The target was cytochrome c from Gammaproteobacteria.

Target sequence: MARSHRFSLGALIGALFLAAGVSGTPAYAEGDASRGAVLANTCLGCHGIEGYRNAFPTYRVPRLGGQHAESLYLSLVEYAERRRSHATMYAQAATFSDQDKRDMAAFFAGAAELETGTPRSGPRVERGREKSAVCAACHGANGVSTNPEWPTLAGQHESYLFHSLRQYRSGERQNAIMAGQVMALSDEDMRDLAAFYAAQPGLVTTTPRRIAGR

Starting minibinder sequence: NRAREMLVEMLWNIMAALGAIVTLKLNQKKVKRDIREALDQTKDPEKIIKLLLKILKKHMDEGKIPESKKEKKEKVLKLGEKIFKTYSGMMQ

The predicted pose of the binder on its target:
């Protein structure tokens, strides 16, 4: 009868709910930074070295320390789905499960606090500041974003920022909002904006010393 | 409501960035309050743009802009108008 099935099925369903509850609770909605630290060992070969350079095209690999976990997760999904072009990042992102991506994103987001301090100055920085007001809507007035889906730009490497802006314009990095934002920008506008955000204190390289101090 | 508060945050960030061009730190709480009031008054994008410009001008007039930056004030107001027009479709 249905009651005996419900009783036996209830016990089995209870066990399944407990297992699903454990697997479907914060671990799915939020990443596990401790598990992420283990998974991220190979990532630190590049992202853990201050000023490490991508060979072709040449730019400094991005700083990830203090970035929003959701933004990092979305970036990994974009690489894995080829909406963002890079052979090495694709190979990494395609290997990891969705939960692996969330765990690694949590690790890098929590690996360091954003740096504070006095921004660097200069003519390109000042021109970039004047051009940045429209960008501020999403990325914040000084490049520190308060929306987890929109990356913090403050303290990011200038060459990476310039490369990224050009990728949005070319379509090698797909995002309808950013493509619309960069469509009217000249290369000189992109260099000025990159200089401005790079001059702001913020993101840090996740070196072994910084990871240990967290 | 989430969409409205996201718009308030985005408009605050724009105004904060515009103030920074003239080395003026705007008061976040006061500016956000004024933005919320403007968004509550009307849904008409043209009226909202005018209200946002009025807010920006009010806070820039009340602020202490360094002497070396005072000549940029009008440039910043014109830039603000252009940016608010760009975002007018999101205010619907």

All structures and outcomes here were computed, not measured, with each effect judged by comparing predicted interfaces.

The first trial changed the binder's Ile83 to Val. On this prediction, the mutation would make binding much stronger. Both side chains, on helix 4, packed against the target's Ala133 and Val134. With valine, the binder's Thr86 also reached Val134, while its Asn13 lost contact with target Ala136. Valine is one carbon smaller, which may have let the helix settle more comfortably. Val83 was carried forward.

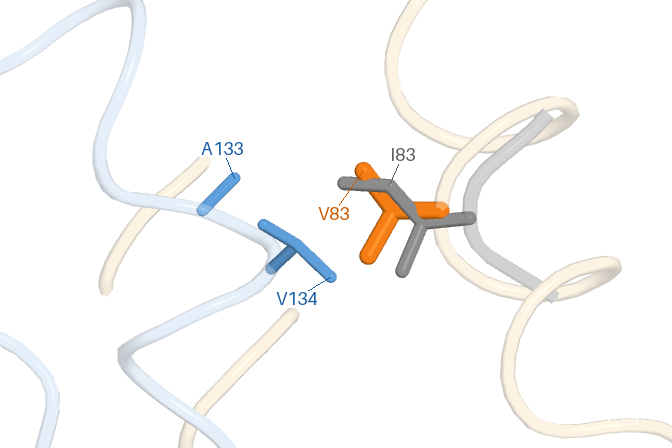
Ile83 to Val, with the old side chain gray, the new one orange and the target's Ala133 and Val134 blue. These views use one predicted model apiece and draw its polar contacts as dashes; some don't hold up in repeat predictions, and the text doesn't count them.

Following Ala16 to Ser, Leu79 to Pro and Val83 to Leu in the binder, predicted binding was greatly reduced from the best design so far. The original residues lay against or near the target's Glu130, Ala133, Val134 and Ala141, but the variant could not be placed reliably. Proline may have disrupted helix 4, although its effect was not isolated.

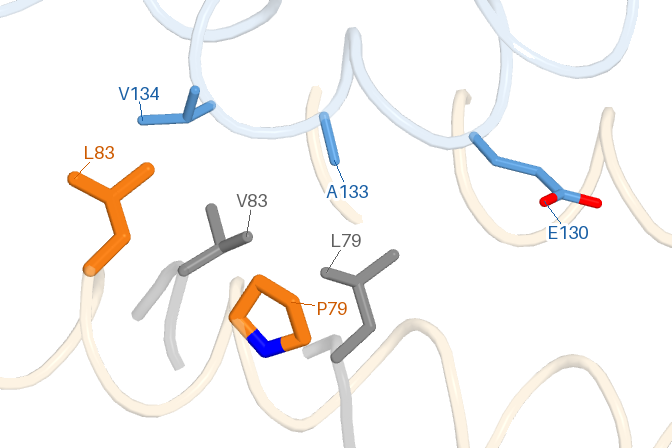
Val83 to Leu and Leu79 to Pro, overlaid on the earlier pose beside target Glu130, Ala133 and Val134.

The next trial modified the binder through Tyr87 to His, and its computed affinity fell sharply. Both rings hydrogen-bonded to the backbone of target Val134 and rested against Val134 and Ala137, so the contacts did not explain the loss. Perhaps the smaller, more polar histidine covered this nonpolar patch less well.

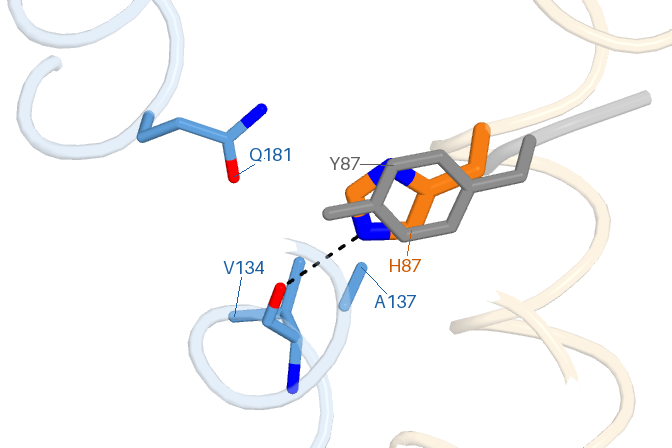
Tyr87 to His, with target Val134, Ala137 and Gln181.

With the binder's Glu71 to Gly, modelled binding came out about equal to that of the best design so far. Neither residue at this helix 4 position made lasting contact with the target, and the mutation was not adopted in this trial.

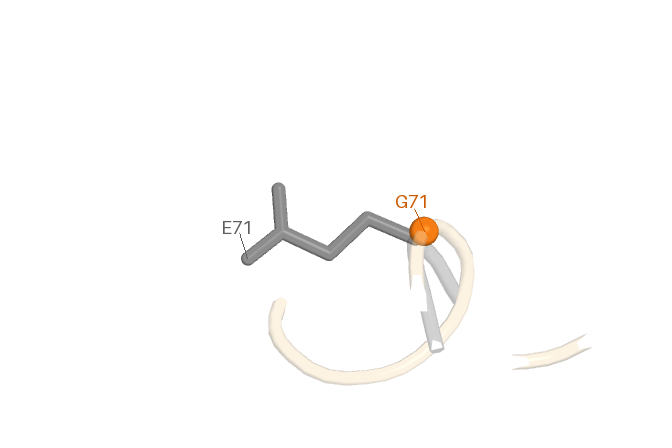
Glu71 to Gly, with no target residue near enough to draw.

Together, Glu9 to Asp, Ala16 to Ile and Leu18 to Val were predicted to leave the binder holding the target less tightly. On helix 1, Ile16 pressed more fully against target Ala141, but Val18 only grazed target Ala133, and Asp9 lost a faint contact with target Thr146. The binder's Leu79 gained packing against Ala133, while its Lys72 lost a salt bridge to target Glu130. The losses may have outweighed the gains, but no single mutation could be blamed.

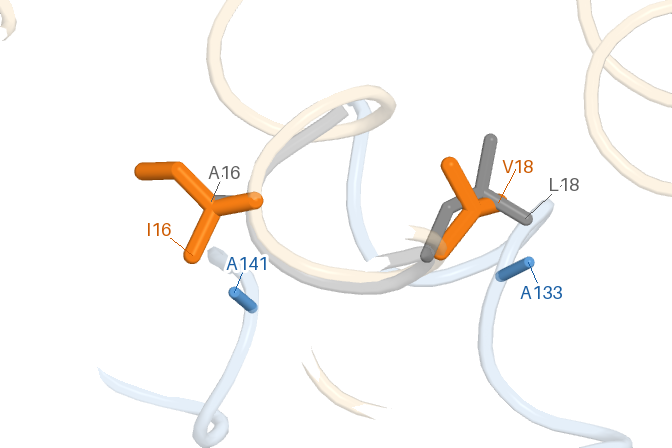
Ala16 to Ile and Leu18 to Val, with target Ala133 and Ala141.

The binder's Met90 to Phe mutation left predicted affinity essentially intact. Neither side chain engaged the target steadily from this part of helix 4, so the aromatic ring apparently had nothing to add. Met90 stayed.

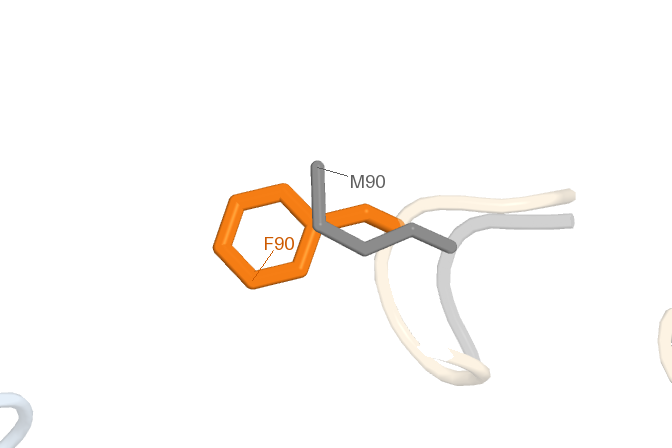
Met90 to Phe, with no target residue near enough to draw.

On the next prediction, the binder mutations Asn13 to Trp, Ala16 to Val and Tyr87 to Ser would make binding much weaker. Asn13 and Tyr87 had hydrogen-bonded to the target backbone at Ala137 and Val134, respectively. The variant had no dependable bound arrangement. Crowding by tryptophan and loss of the tyrosine ring were both plausible causes.

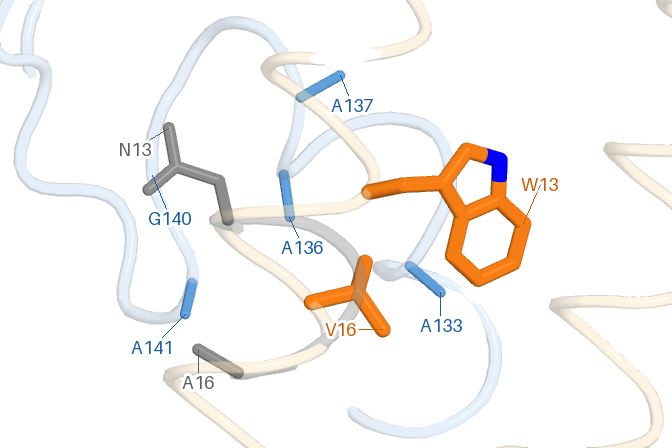
Asn13 to Trp and Ala16 to Val, overlaid on the earlier pose beside target Ala133, Ala136, Ala137, Gly140 and Ala141.

Following Ile14 to Trp, Leu79 to Asn and Val83 to Ile in the binder, computed binding was greatly reduced. Ile14 had rested on target Ala137, where tryptophan may have been too bulky, but the new complex was too uncertain to inspect. The set also undid the favorable mutation of the first trial.

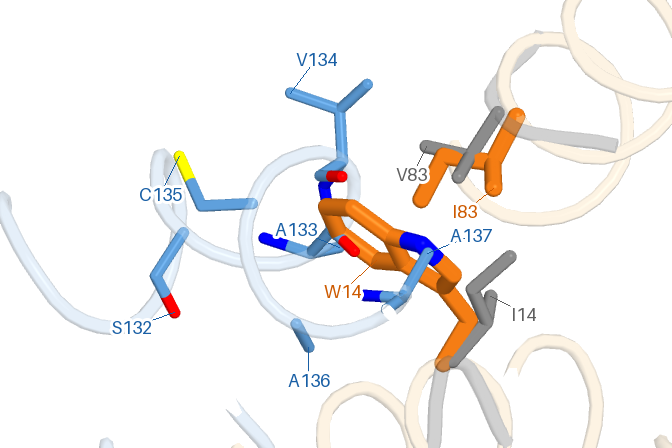
Ile14 to Trp and Val83 to Ile, overlaid on the earlier pose beside target Ser132 through Ala137.

The binder was next modified through Glu9 to Gln, Lys25 to Pro and Glu71 to Gly, and its predicted affinity rose. Gln9 brushed target Thr146 as glutamate had, while loop position 25 and position 71 still made no steady target contact. Elsewhere, the binder's Asn13 gained a hydrogen bond to the backbone of target Ala136. Since Gly71 alone had made little difference, removing the charge at position 9 or stiffening the loop may have helped indirectly. All three mutations were carried forward.

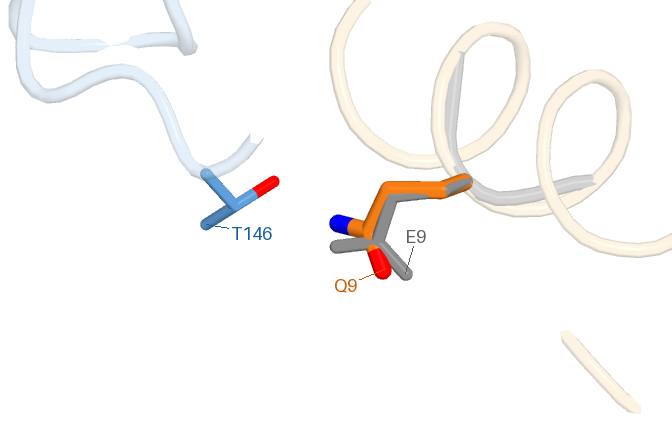
Glu9 to Gln beside target Thr146, with the old binder overlaid on the new pose.

With the binder's Ala16 to Glu, modelled binding came out stronger than for the best design so far. Alanine had scarcely reached target Ala141, whereas glutamate packed against it, although the binder's Ile21 lost contact with target Arg129. Glutamate's methylene groups may have supplied packing while its charged tip stayed in water. Glu16 was kept.

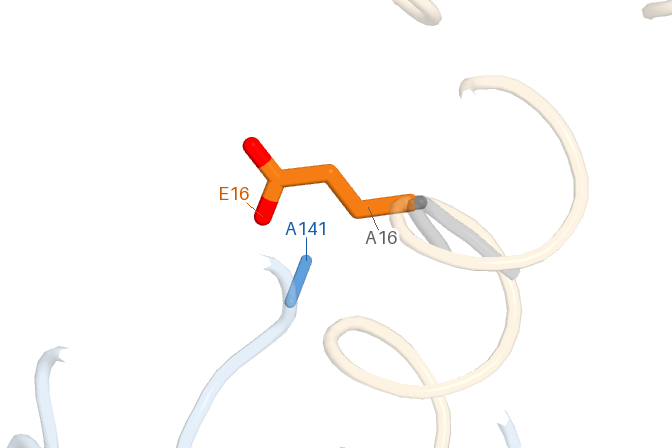
Ala16 to Glu, with target Ala141.

Ala20 to Gly was predicted to leave the binder attached about as tightly as before. Both residues only skimmed target Arg129 from helix 1, suggesting that the methyl group contributed little. Ala20 stayed.

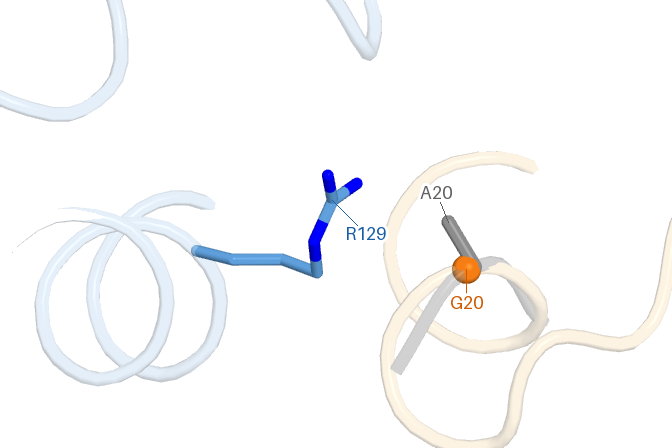
Ala20 to Gly, with target Arg129.

The binder's Asn13 to Tyr mutation compromised computed affinity. Asparagine had hydrogen-bonded to the target backbone at Ala136 and Ala137. Tyrosine lay against those residues and Gly140 and formed a hydrogen bond to target Thr146, but gave up the backbone bonds. The short amide seemed the better partner for this exposed stretch of backbone.

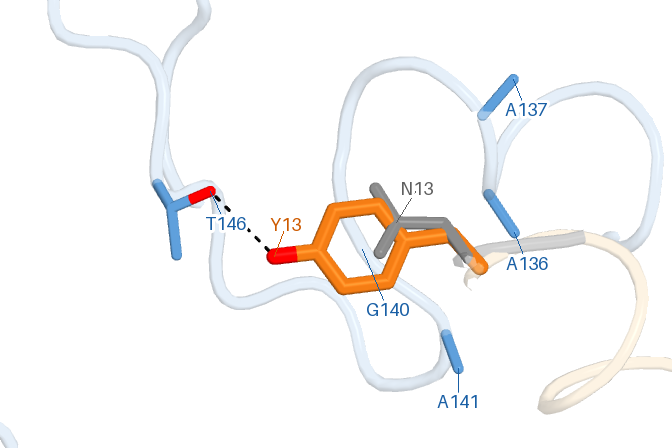
Asn13 to Tyr, with target Ala136, Ala137, Gly140, Ala141 and Thr146.

On the following prediction, Ile14 to Phe, Ile21 to Ser and Tyr87 to Trp in the binder would make binding much weaker. Phe14 met target Ala133 instead of Ala137, Ser21 traded packing against target Glu130 for a glancing contact with Arg129, and Trp87 kept target Ala137 but lost both its hydrogen bond and its packing at Val134. The binder shifted, also separating its Val83 from Ala133 and its Thr86 from Val134. The larger rings may have displaced it, though the three effects could not be separated.

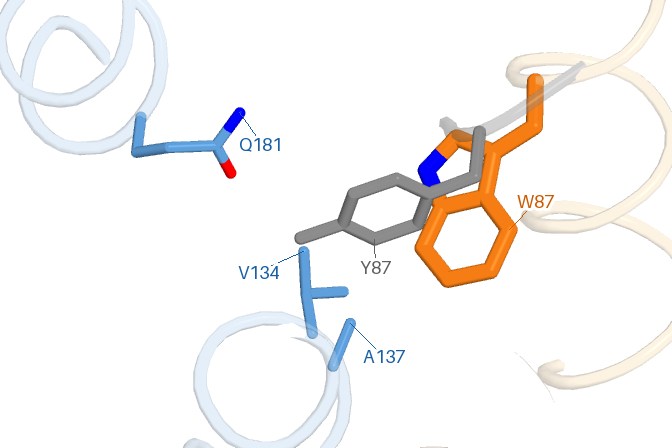
Tyr87 to Trp, with target Val134, Ala137 and Gln181.

Following the binder's Ala17 to Met, predicted binding was sharply reduced. Methionine kept alanine's contacts with target Ala133 and Ala141 and added Ala136, and the binder's Leu79 gained packing against Ala133. However, its Leu18 and Ile21 came away from target Ala133 and Glu130, respectively. The longer side chain probably acted as a wedge under helix 1, adding a contact at its neighbors' expense.

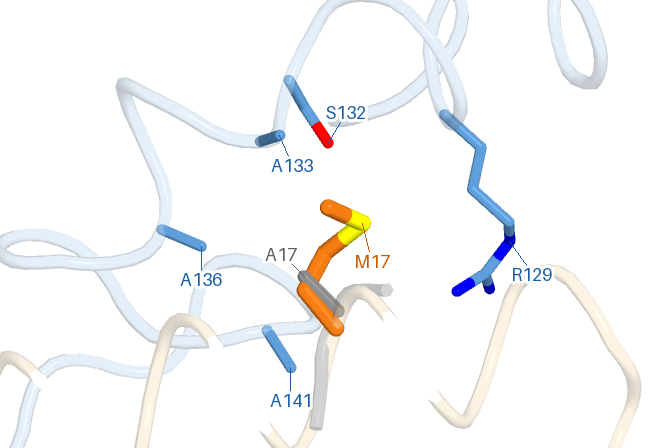
Ala17 to Met, with target Arg129, Ser132, Ala133, Ala136 and Ala141.

When the binder was modified through Glu16 to Tyr, its modelled affinity fell. Both residues packed against target Ala141, so the contacts offered no explanation. A flexible, charged side chain may have suited this spot better than a rigid ring.

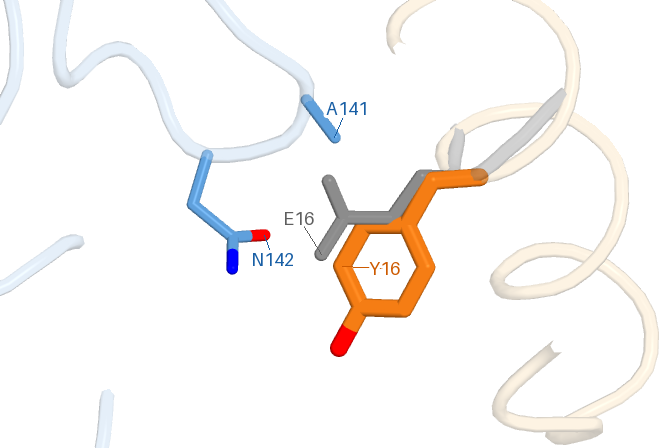
Glu16 to Tyr, with target Ala141 and Asn142.

With the binder's Gln9 to Ser, computed binding came out roughly level with the best design so far. The light touch on target Thr146 disappeared, which suggested that it mattered little. Gln9 was retained.

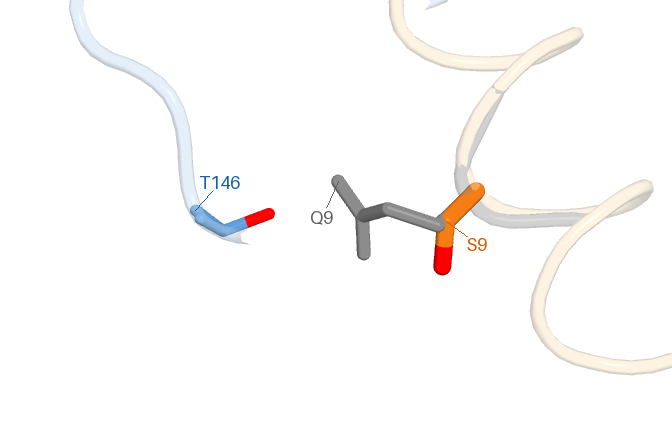
Gln9 to Ser, with target Thr146.

Gln9 to Tyr, Lys72 to Arg and Leu79 to Asn were together predicted to leave the binder holding on far less tightly. Lys72 had formed a salt bridge with target Glu130, Leu79 had grazed target Glu130 and Ala133, and Gln9 had grazed target Thr146. No trustworthy placement emerged for the variant. Asparagine is more polar than leucine and less suited to a helix, so it may have unsettled helix 4, but it was never tested alone.

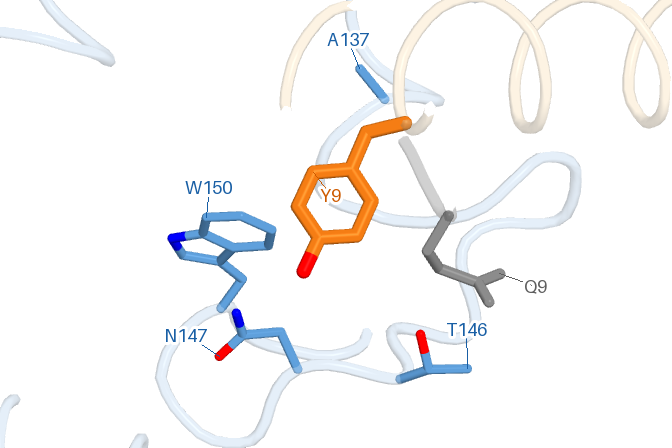
Gln9 to Tyr, overlaid on the earlier pose beside target Ala137, Thr146, Asn147 and Trp150.

The best design overall combined Glu9 to Gln, Ala16 to Glu, Lys25 to Pro, Glu71 to Gly and Ile83 to Val. Its interface was modelled with confidence, and its predicted binding was far stronger than that of the starting design.

Final sequence: NRAREMLVQMLWNIMEALGAIVTLPLNQKKVKRDIREALDQTKDPEKIIKLLLKILKKHMDEGKIPESKKGKKEKVLKLGEKVFKTYSGMMQ

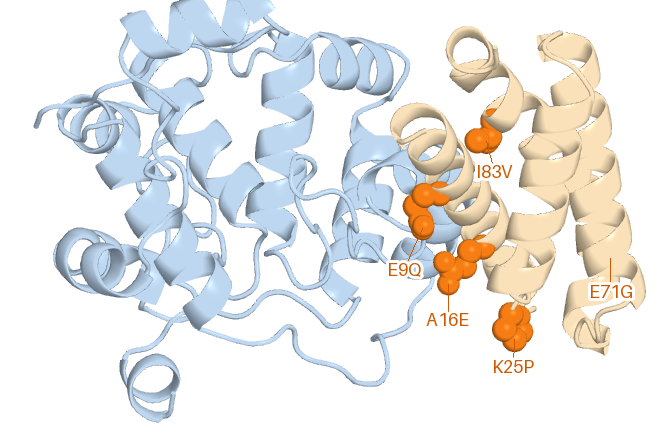
The final complex, with the target pale blue, the binder pale orange and the side chains that differ from the start as orange spheres.

The predictions favored a close fit to the small, nonpolar side chains of the target's Ala133, Val134, Ala137 and Ala141. On binder helix 1, that meant a small alanine at 17, an asparagine at 13 to hydrogen-bond with the target backbone, and glutamate over alanine or tyrosine at 16. On helix 4, it meant a compact valine at 83 and a tyrosine at 87 that combined packing with a backbone hydrogen bond. Other contacts completed the modelled interface without being tested singly. The binder's Met6 and Met10 lay against target Trp150, its Ile14, Leu18 and Thr86 covered the nonpolar patch, and its Ile21 rested on target Glu130, which formed salt bridges with binder Lys72 and Lys75.

Binder positions 9, 20, 71 and 90 tolerated the single mutations tried. The predictions disfavored bulky side chains at 13 and 17, histidine at 87 and, less certainly because other mutations came along, aromatic rings at 14, serine or tryptophan at 87, and proline or asparagine at 79.